# Editing a nanobody against a Fusarium cyanovirin-N domain-containing protein

The target was a cyanovirin-N domain-containing protein from Fusarium.

Target sequence: MTEYDAVEEYYPEDPSLLIRSKINFHLAARDIELLQGHFLRAYVSWDGDWKQVTLDLDLYIGSSSEGRLVWGAKDFSWSCTKIELAKDIHGWCPTLYATSLDSRGRALRSALNLAQCIGIENGTLACSPDVRFEVEPVVNERHAILYFQVRS

Starting nanobody, numbered sequentially along the chain: QVQLVESGGGSVQAGGSLRLSCAASGQTSSVYIYGWFRQAPGKEREGVAALKIDNGRTYYADSVKGRFTVSLDNAKNTVYLQMNSLKPEDTALYYCAAMTWPSSEPPDPSKYDYWGQGTQVTVSA

Computed backbone of the complex, before any changes:
Amino acid sequence: MTEYDAVEEYYPEDPSLLIRSKINFHLAARDIELLQGHFLRAYVSWDGDWKQVTLDLDLYIGSSSEGRLVWGAKDFSWSCTKIELAKDIHGWCPTLYATSLDSRGRALRSALNLAQCIGIENGTLACSPDVRFEVEPVVNERHAILYFQVRS
Amino acid sequence: QVQLVESGGGSVQAGGSLRLSCAASGQTSSVYIYGWFRQAPGKEREGVAALKIDNGRTYYADSVKGRFTVSLDNAKNTVYLQMNSLKPEDTALYYCAAMTWPSSEPPDPSKYDYWGQGTQVTVSA
Repeated sequence: MTEYDAVEEYYPEDPSLLIRSKINFHLAARDIELLQGHFLRAYVSWDGDWKQVTLDLDLYIGSSSEGRLVWGAKDFSWSCTKIELAKDIHGWCPTLYATSLDSRGRALRSALNLAQCIGIENGTLACSPDVRFEVEPVVNERHAILYFQVRS
Repeated sequence: QVQLVESGGGSVQAGGSLRLSCAASGQTSSVYIYGWFRQAPGKEREGVAALKIDNGRTYYADSVKGRFTVSLDNAKNTVYLQMNSLKPEDTALYYCAAMTWPSSEPPDPSKYDYWGQGTQVTVSA
């Protein structure tokens, strides 16, 4: 009864094994916030201390002619409005939301999962959207993303 | 439907400071970005500074970075340009401008919908 009725979320046994230089930063970070609409601020553990680290998302994220947030472009914080960082209520990933114009002038709301391209390397946040791992999302029973795995 | 009136220009010796003001009126809730531009005689209008209202993102031209600061007083709908360590090369007619839809090109004058008449800044050696 309890085993049949229970739905366990997928928790990594050792999150450091899932953190790469380019994915899953959220598994080893805390107090994740968006400052001034484009700085990702978090605290990461390094040498036994929690240290504040920042990453300027404007270096890696822009808006497309389809009205969407995209990796590999720049300066989304200038071209977008209603910029928010939030977690999916059913998932774990810090997700960037913003409104931008498509090529026809329509305002569209889109989201970009930051764990997809941001990891921790050398004690700080790292992003390299030009280098792609083949990754698969790990989801819970509601299909919300908890983290990413490199495909085997 | 947005009116912009600059003030605070004048003459100052090199090394001095001035603060320009831009009073905005009308449908100011439609503005996403305020910009400051300047134009010296015989030169193209250039973007000097810009401020995105909703997130505080700022832009500064390389020639003024570290010397100029853009800010906004929301209660007064007034945009300021604090200009420190002024140089003779800063001599120009300074314009305030407003953009009613945001763009990733804050120094591009073609992206701005409303313009003030300008205020003169003269910096003597």

All structures and binding effects here were model predictions, and experiments might show something different.

## Design 1: I53T/W101R/E105G

I53T/W101R/E105G was far inferior to the starting nanobody by the score. In the binder's CDR3, Trp101 had rested against target Leu101 and Ala107, whereas arginine found no lasting partner. Binder positions 53 and 105 had none before or after. Losing the indole's hydrophobic contact may have hurt, although binder Arg57 gained a hydrogen bond to target His38.

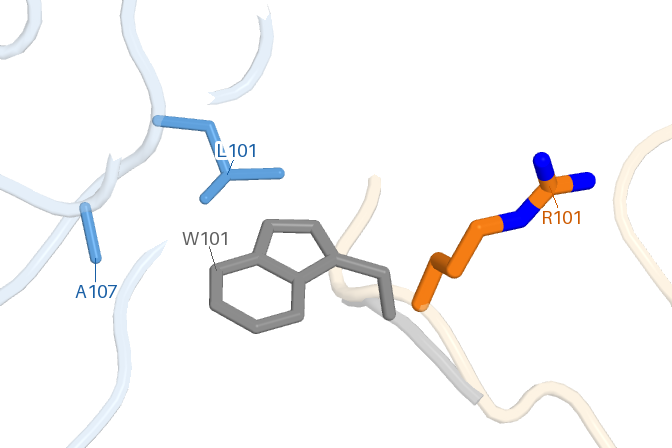
W101R is shown with the old side chain gray, the new one orange, and target Leu101 and Ala107 blue. Only one of the repeated predictions is pictured each time, with dashes for its possible hydrogen bonds; the discussion ignores those that don't recur across predictions.

## Design 2: Y59F/W101F/S104N

Y59F/W101F/S104N was predicted to bind more weakly than the incumbent, still the starting nanobody. Binder Phe59 stayed against target Trp78, and Asn104 gained contact with target Asp75 and a hydrogen bond to the target's Lys74 backbone. However, the smaller Phe101 lost target Ala107, and binder Pro102 lost target Thr81, perhaps outweighing those gains.

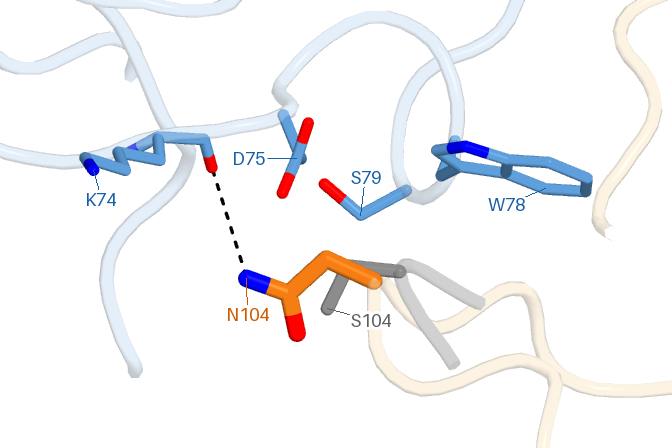
S104N is shown with target Lys74, Asp75, Trp78 and Ser79.

## Design 3: Y32T/T58F/P106F

The model rated Y32T/T58F/P106F less likely to bind. Shortening Tyr32 in CDR1 removed its contact with target Thr81. Binder Phe106 met target Trp78 as proline had, while Phe58 only grazed it. The binder's Arg57 also lost its salt bridge to target Asp75, leaving no single clear cause.

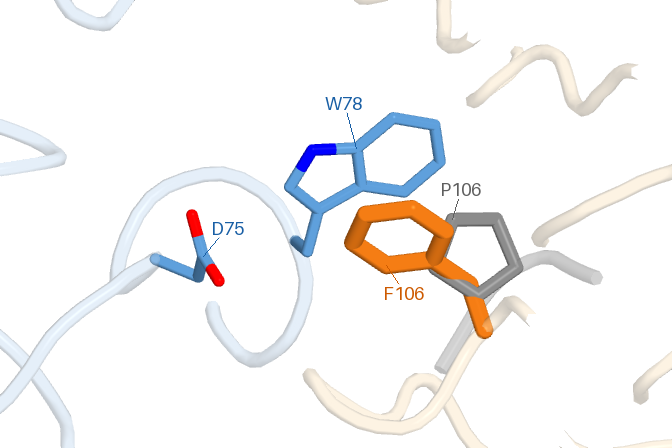
P106F appears beside target Asp75 and Trp78.

## Design 4: T58I/W101Y/P102F

T58I/W101Y/P102F was predicted to be severely damaging. The model could not place this nanobody reliably, so its new contacts were unknown. Binder Pro102 had sat against target Ser79 and Thr81, and a bulky phenylalanine may have fitted poorly there.

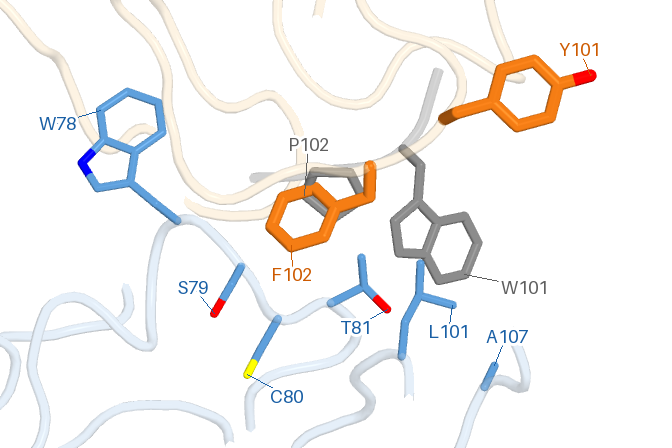
P102F and W101Y are overlaid on the earlier pose, near target Ser79, Thr81, Leu101 and Ala107.

## Design 5: A50V/W101Y/S103Y

By the score, A50V/W101Y/S103Y was far inferior. Val50 in CDR2 made fuller contact with target Trp78, but Tyr103 merely brushed that ring, and Tyr101 kept target Leu101 without Ala107. Binder Lys52 lost its hydrogen bond to the target's Ser77 backbone, and binder Pro102 left target Ser79, suggesting that added bulk had shifted the loops.

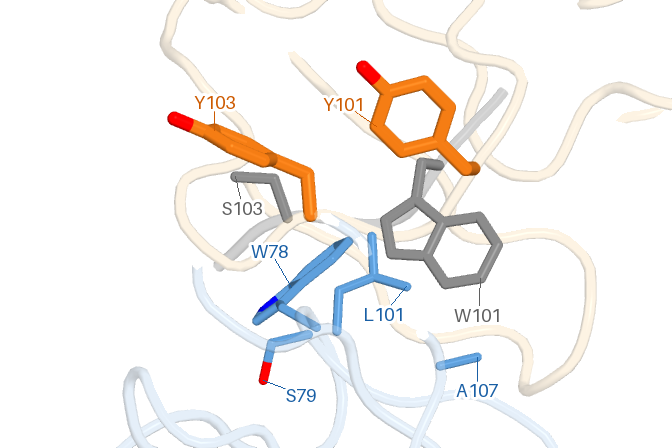
W101Y and S103Y are shown with target Trp78, Ser79, Leu101 and Ala107.

## Design 6: T58L/M99E/P102F

T58L/M99E/P102F was much less likely to bind, by the model. No dependable pose emerged. Binder Thr58 and Met99 had offered little direct contact, which cast suspicion on replacing Pro102. Both designs with Phe102 also changed position 58, however, so the effects could not be separated.

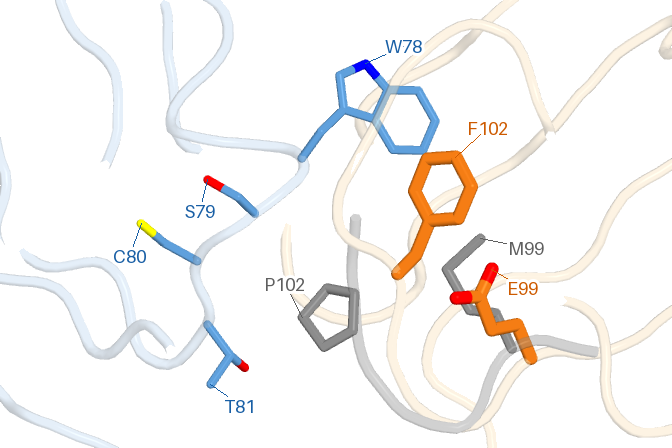
P102F and M99E appear with target Trp78, Ser79, Cys80 and Thr81.

## Design 7: A50W/L51M/S103N

A50W/L51M/S103N was predicted to bind far more weakly. All three original binder residues had lain at the edge of target Trp78, and the variant's placement was uncertain. A tryptophan may have been too large for the space that alanine had occupied.

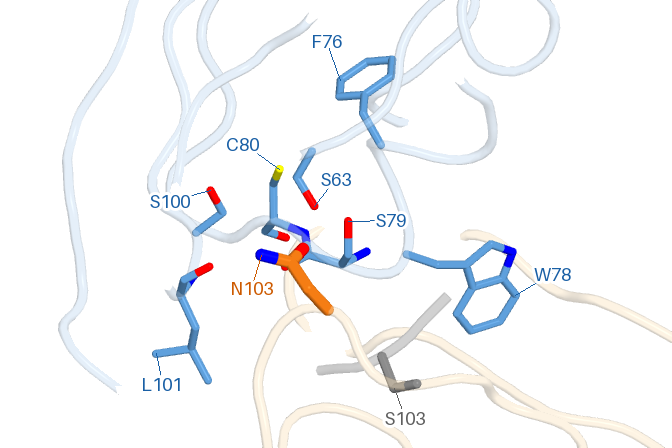
S103N is overlaid on the earlier pose, near target Phe76, Trp78, Ser79 and Leu101.

## Design 8: W101R/S104T/P106V

W101R/S104T/P106V was superior by the score and became the incumbent, with all three edits carried forward. Binder Thr104 settled against target Asp75, which serine had only skimmed, and Val106 preserved the contact with target Trp78. Arg101 only brushed target Leu101, Asp102 and Gly105, and binder Arg57 lost its salt bridge to target Asp75.

Threonine's extra methyl group and valine's compact hydrophobic branch may have improved the fit of CDR3. W101R had also appeared in design 1, so its own effect remained unclear.

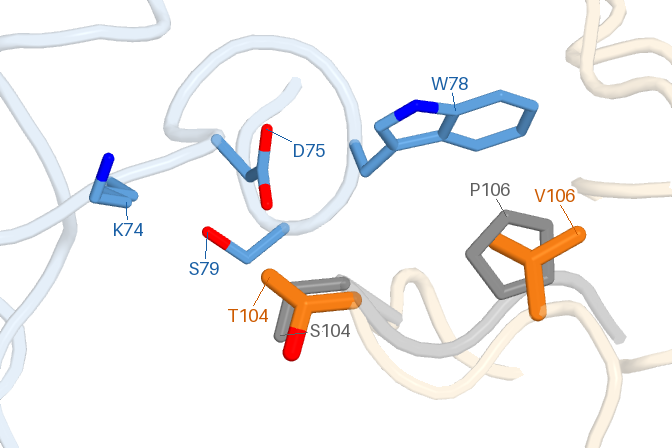
S104T and P106V are shown with target Lys74, Asp75, Trp78 and Ser79.

## Design 9: D54N/N55Y/T58S

Against the new incumbent, D54N/N55Y/T58S was predicted to be highly damaging. In CDR2, Asn55 had hydrogen-bonded to the backbone of target Ser77, while Asp54 lay near target Lys82. The variant had no trustworthy pose, but tyrosine was plausibly too long to replace the short amide's bond.

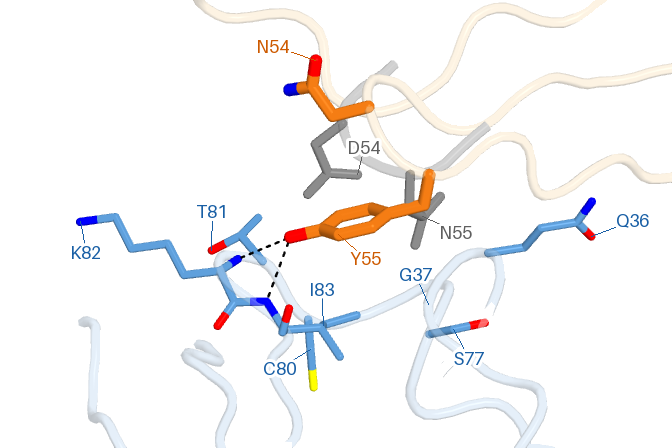
N55Y and D54N appear near target Gly37, Ser77, Thr81 and Lys82.

## Design 10: L51Q/D54N/N55L

The model found L51Q/D54N/N55L far less likely to bind. Again it could not settle on a pose. Leucine at binder position 55 roughly matched asparagine's size but offered no side-chain hydrogen bond to target Ser77. The loss of charge through D54N, shared with design 9, was another possible cause.

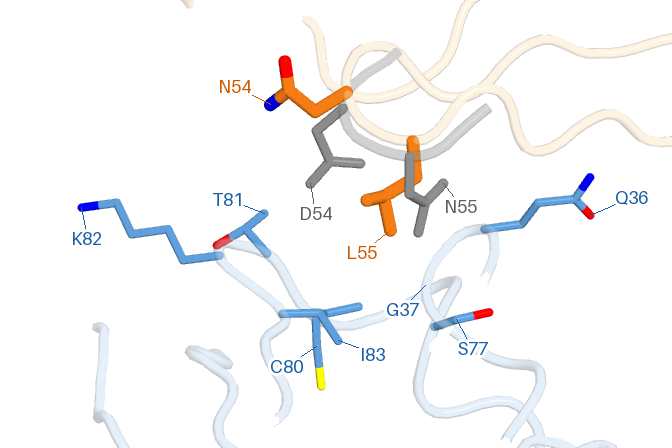
N55L and D54N are shown near target Gly37, Ser77, Thr81 and Lys82.

## Design 11: L51V/T104R/V106Y

L51V/T104R/V106Y came out far inferior by the score. Despite its complementary charge, binder Arg104 only skirted target Asp75, giving up threonine's close contact. Tyr106 still met target Trp78, as binder Ala50 now did, and Val51 stayed peripheral. Binder Arg57 lost its hydrogen bond to target Ser77. The larger CDR3 side chains may have disturbed the fit.

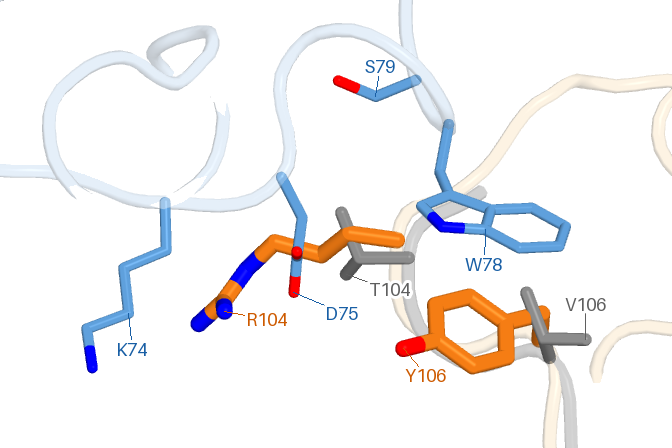
T104R and V106Y appear with target Lys74, Asp75, Trp78 and Ser79.

## Design 12: Y32I/I53T/P107T

Y32I/I53T/P107T was predicted to be advantageous, and all three edits joined the incumbent. Binder Ile32 gave up tyrosine's contact with target Thr81, while positions 53 and 107 had no persistent target partner before or after. These residues' contacts did not explain the gain, which may have come indirectly from loop shape.

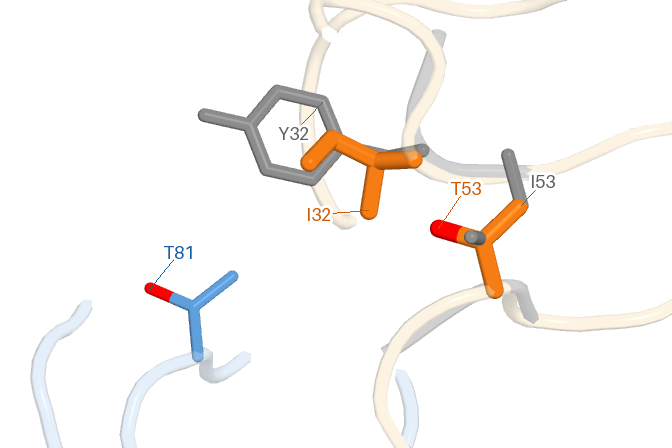
Y32I and I53T are shown with target Thr81.

## Design 13: I33Q/R57A/T104I

I33Q/R57A/T104I was predicted to bind much more weakly than the updated incumbent. Binder Arg57 had lain against target His38 and Trp78, with a salt bridge to target Asp58 and a hydrogen bond to target Ser77. Alanine lacked the reach and charge for that role. The other edits made binder position 33 polar beside target Trp78 and removed a hydroxyl beside target Asp75. No reliable pose emerged, and any of the three could have contributed.

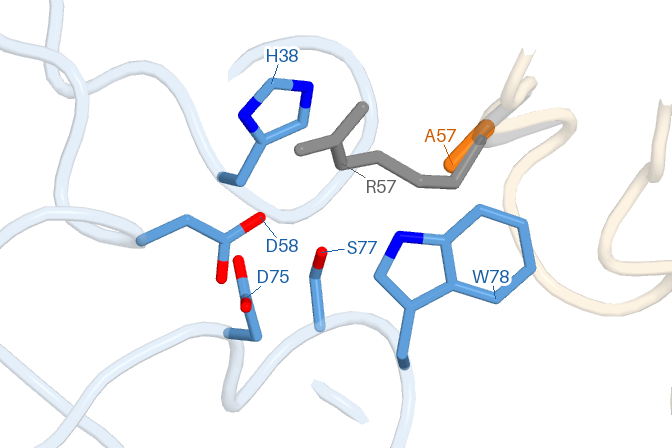
R57A is overlaid on the earlier pose, with target His38, Asp58, Ser77 and Trp78.

## Design 14: P102L/T104S/K111A

By the model, P102L/T104S/K111A was far less likely to bind. Binder Leu102 kept target Ser79 and Thr81 and reached target Leu101, but binder Arg101 lost that same leucine. The backbone hydrogen bond between binder Ser103 and target Trp78, present in the incumbent, also disappeared. Ser104 let go of target Asp75, while position 111 stayed out of contact. Proline's rigidity and threonine's branching may have been holding CDR3 in place.

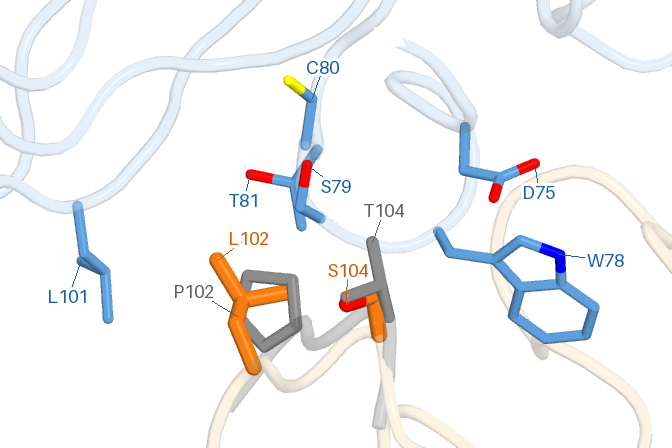
P102L and T104S appear with target Asp75, Trp78, Ser79, Thr81 and Leu101.

## Design 15: L51M/R57K/S103E

L51M/R57K/S103E was inferior by the score. Binder Lys57 retained the contacts with target His38 and Trp78 and the salt bridge to target Asp58, but lost the hydrogen bond to target Ser77. Arginine's broad guanidinium group may therefore have supplied more than charge. Glu103 kept its backbone bond and Met51 remained marginal, while binder Thr104 gained target Ser79 and binder Arg101 lost target Leu101.

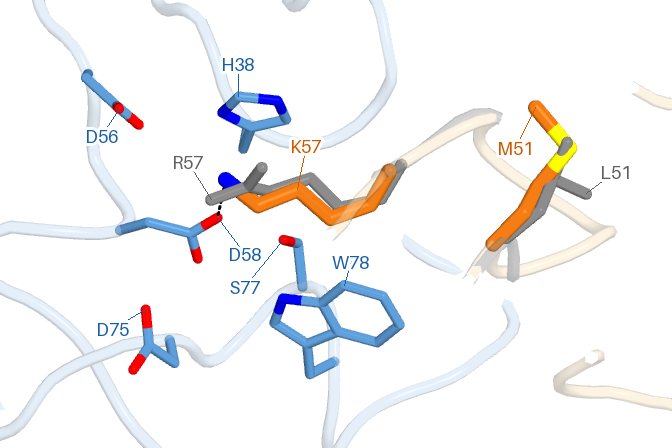
R57K and L51M are shown with target His38, Asp58, Ser77 and Trp78.

## Design 16: L51G/Y59K/P102G

L51G/Y59K/P102G was predicted to be tolerated, about level with the incumbent, which was kept. Binder Lys59 still lay against target Trp78, presumably through its hydrocarbon stem. Gly51 lost a faint contact, and Gly102 only grazed target Trp78 and Ser79. Proline thus seemed dispensable in this combination, suggesting that bulk might better explain the earlier results at position 102.

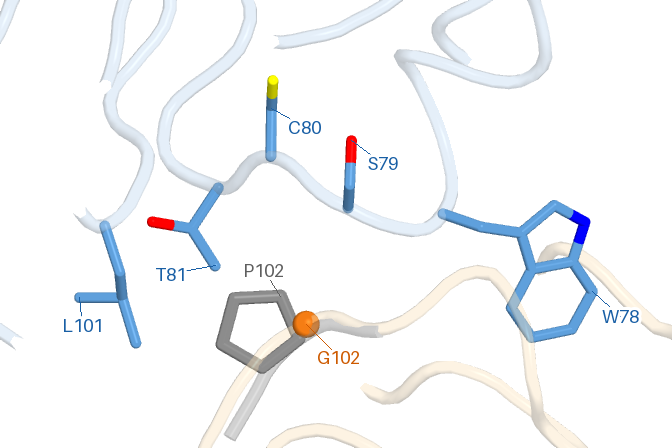
P102G appears with target Trp78, Ser79 and Thr81.

## Design 17: D54P/N55D/V106P

D54P/N55D/V106P was predicted to be strongly damaging. Binder Asp55 touched target Gly37 but lost the bond to the target's Ser77 backbone, plausibly because a carboxylate cannot donate a hydrogen bond. Pro54 made no lasting contact and may have strained CDR2. The restored Pro106 still met target Trp78, but binder Arg101 lost target Leu101.

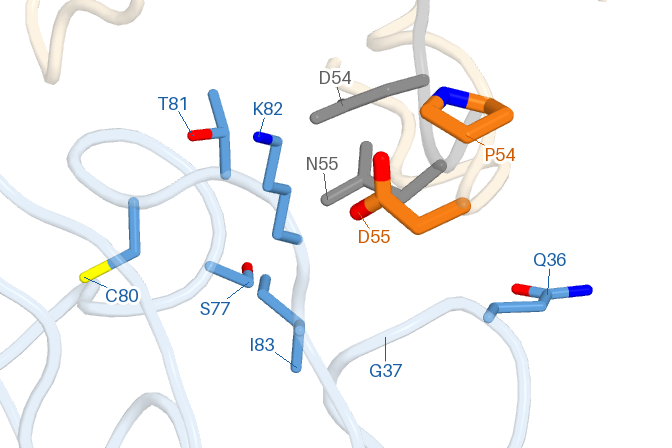
N55D and D54P are shown near target Gly37, Ser77, Thr81 and Lys82.

## The best design and what the target favored

Design 12 was the best overall, carrying Y32I/I53T/W101R/S104T/P106V/P107T. It was far superior to the start by the score, with a confidently predicted interface.

Final sequence: QVQLVESGGGSVQAGGSLRLSCAASGQTSSVIIYGWFRQAPGKEREGVAALKTDNGRTYYADSVKGRFTVSLDNAKNTVYLQMNSLKPEDTALYYCAAMTRPSTEVTDPSKYDYWGQGTQVTVSA

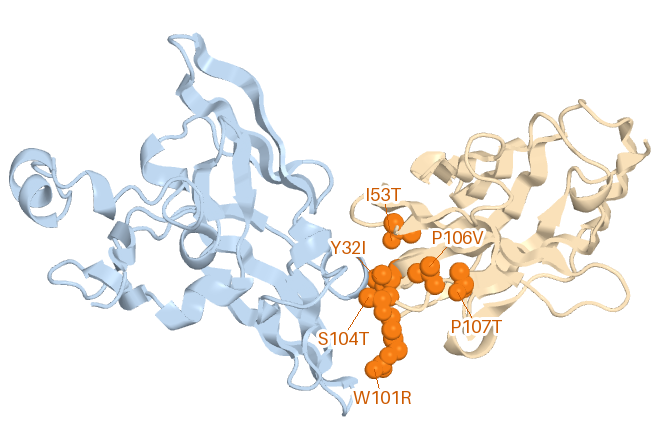
The whole final complex is shown with the target pale blue, the binder pale orange and the changed side chains as orange spheres.

The predictions favored surrounding target Trp78 with nonpolar surface, supplied by binder Ile33, Ala50, Tyr59 and Val106 and the long side chains of Lys52 and Arg57. They also favored keeping CDR2's hydrogen-bond donors: Lys52 for the target's Ser77 and Cys80 backbone, Asn55 for its Ser77 backbone, and Arg57 for its Ser77 and Asp58.

In CDR3, the preferred arrangement put Arg101 against target Leu101, a compact residue at 102 near target Ser79, threonine at 104 against target Asp75, and the Ser103 backbone bonded to that of target Trp78.

Because edits always came in threes, advice on any one position was an inference. With that limit, the predictions favored avoiding bulky residues at binder positions 50, 102, 104 and 106, and leaving Asp54, Asn55 and Arg57 unchanged.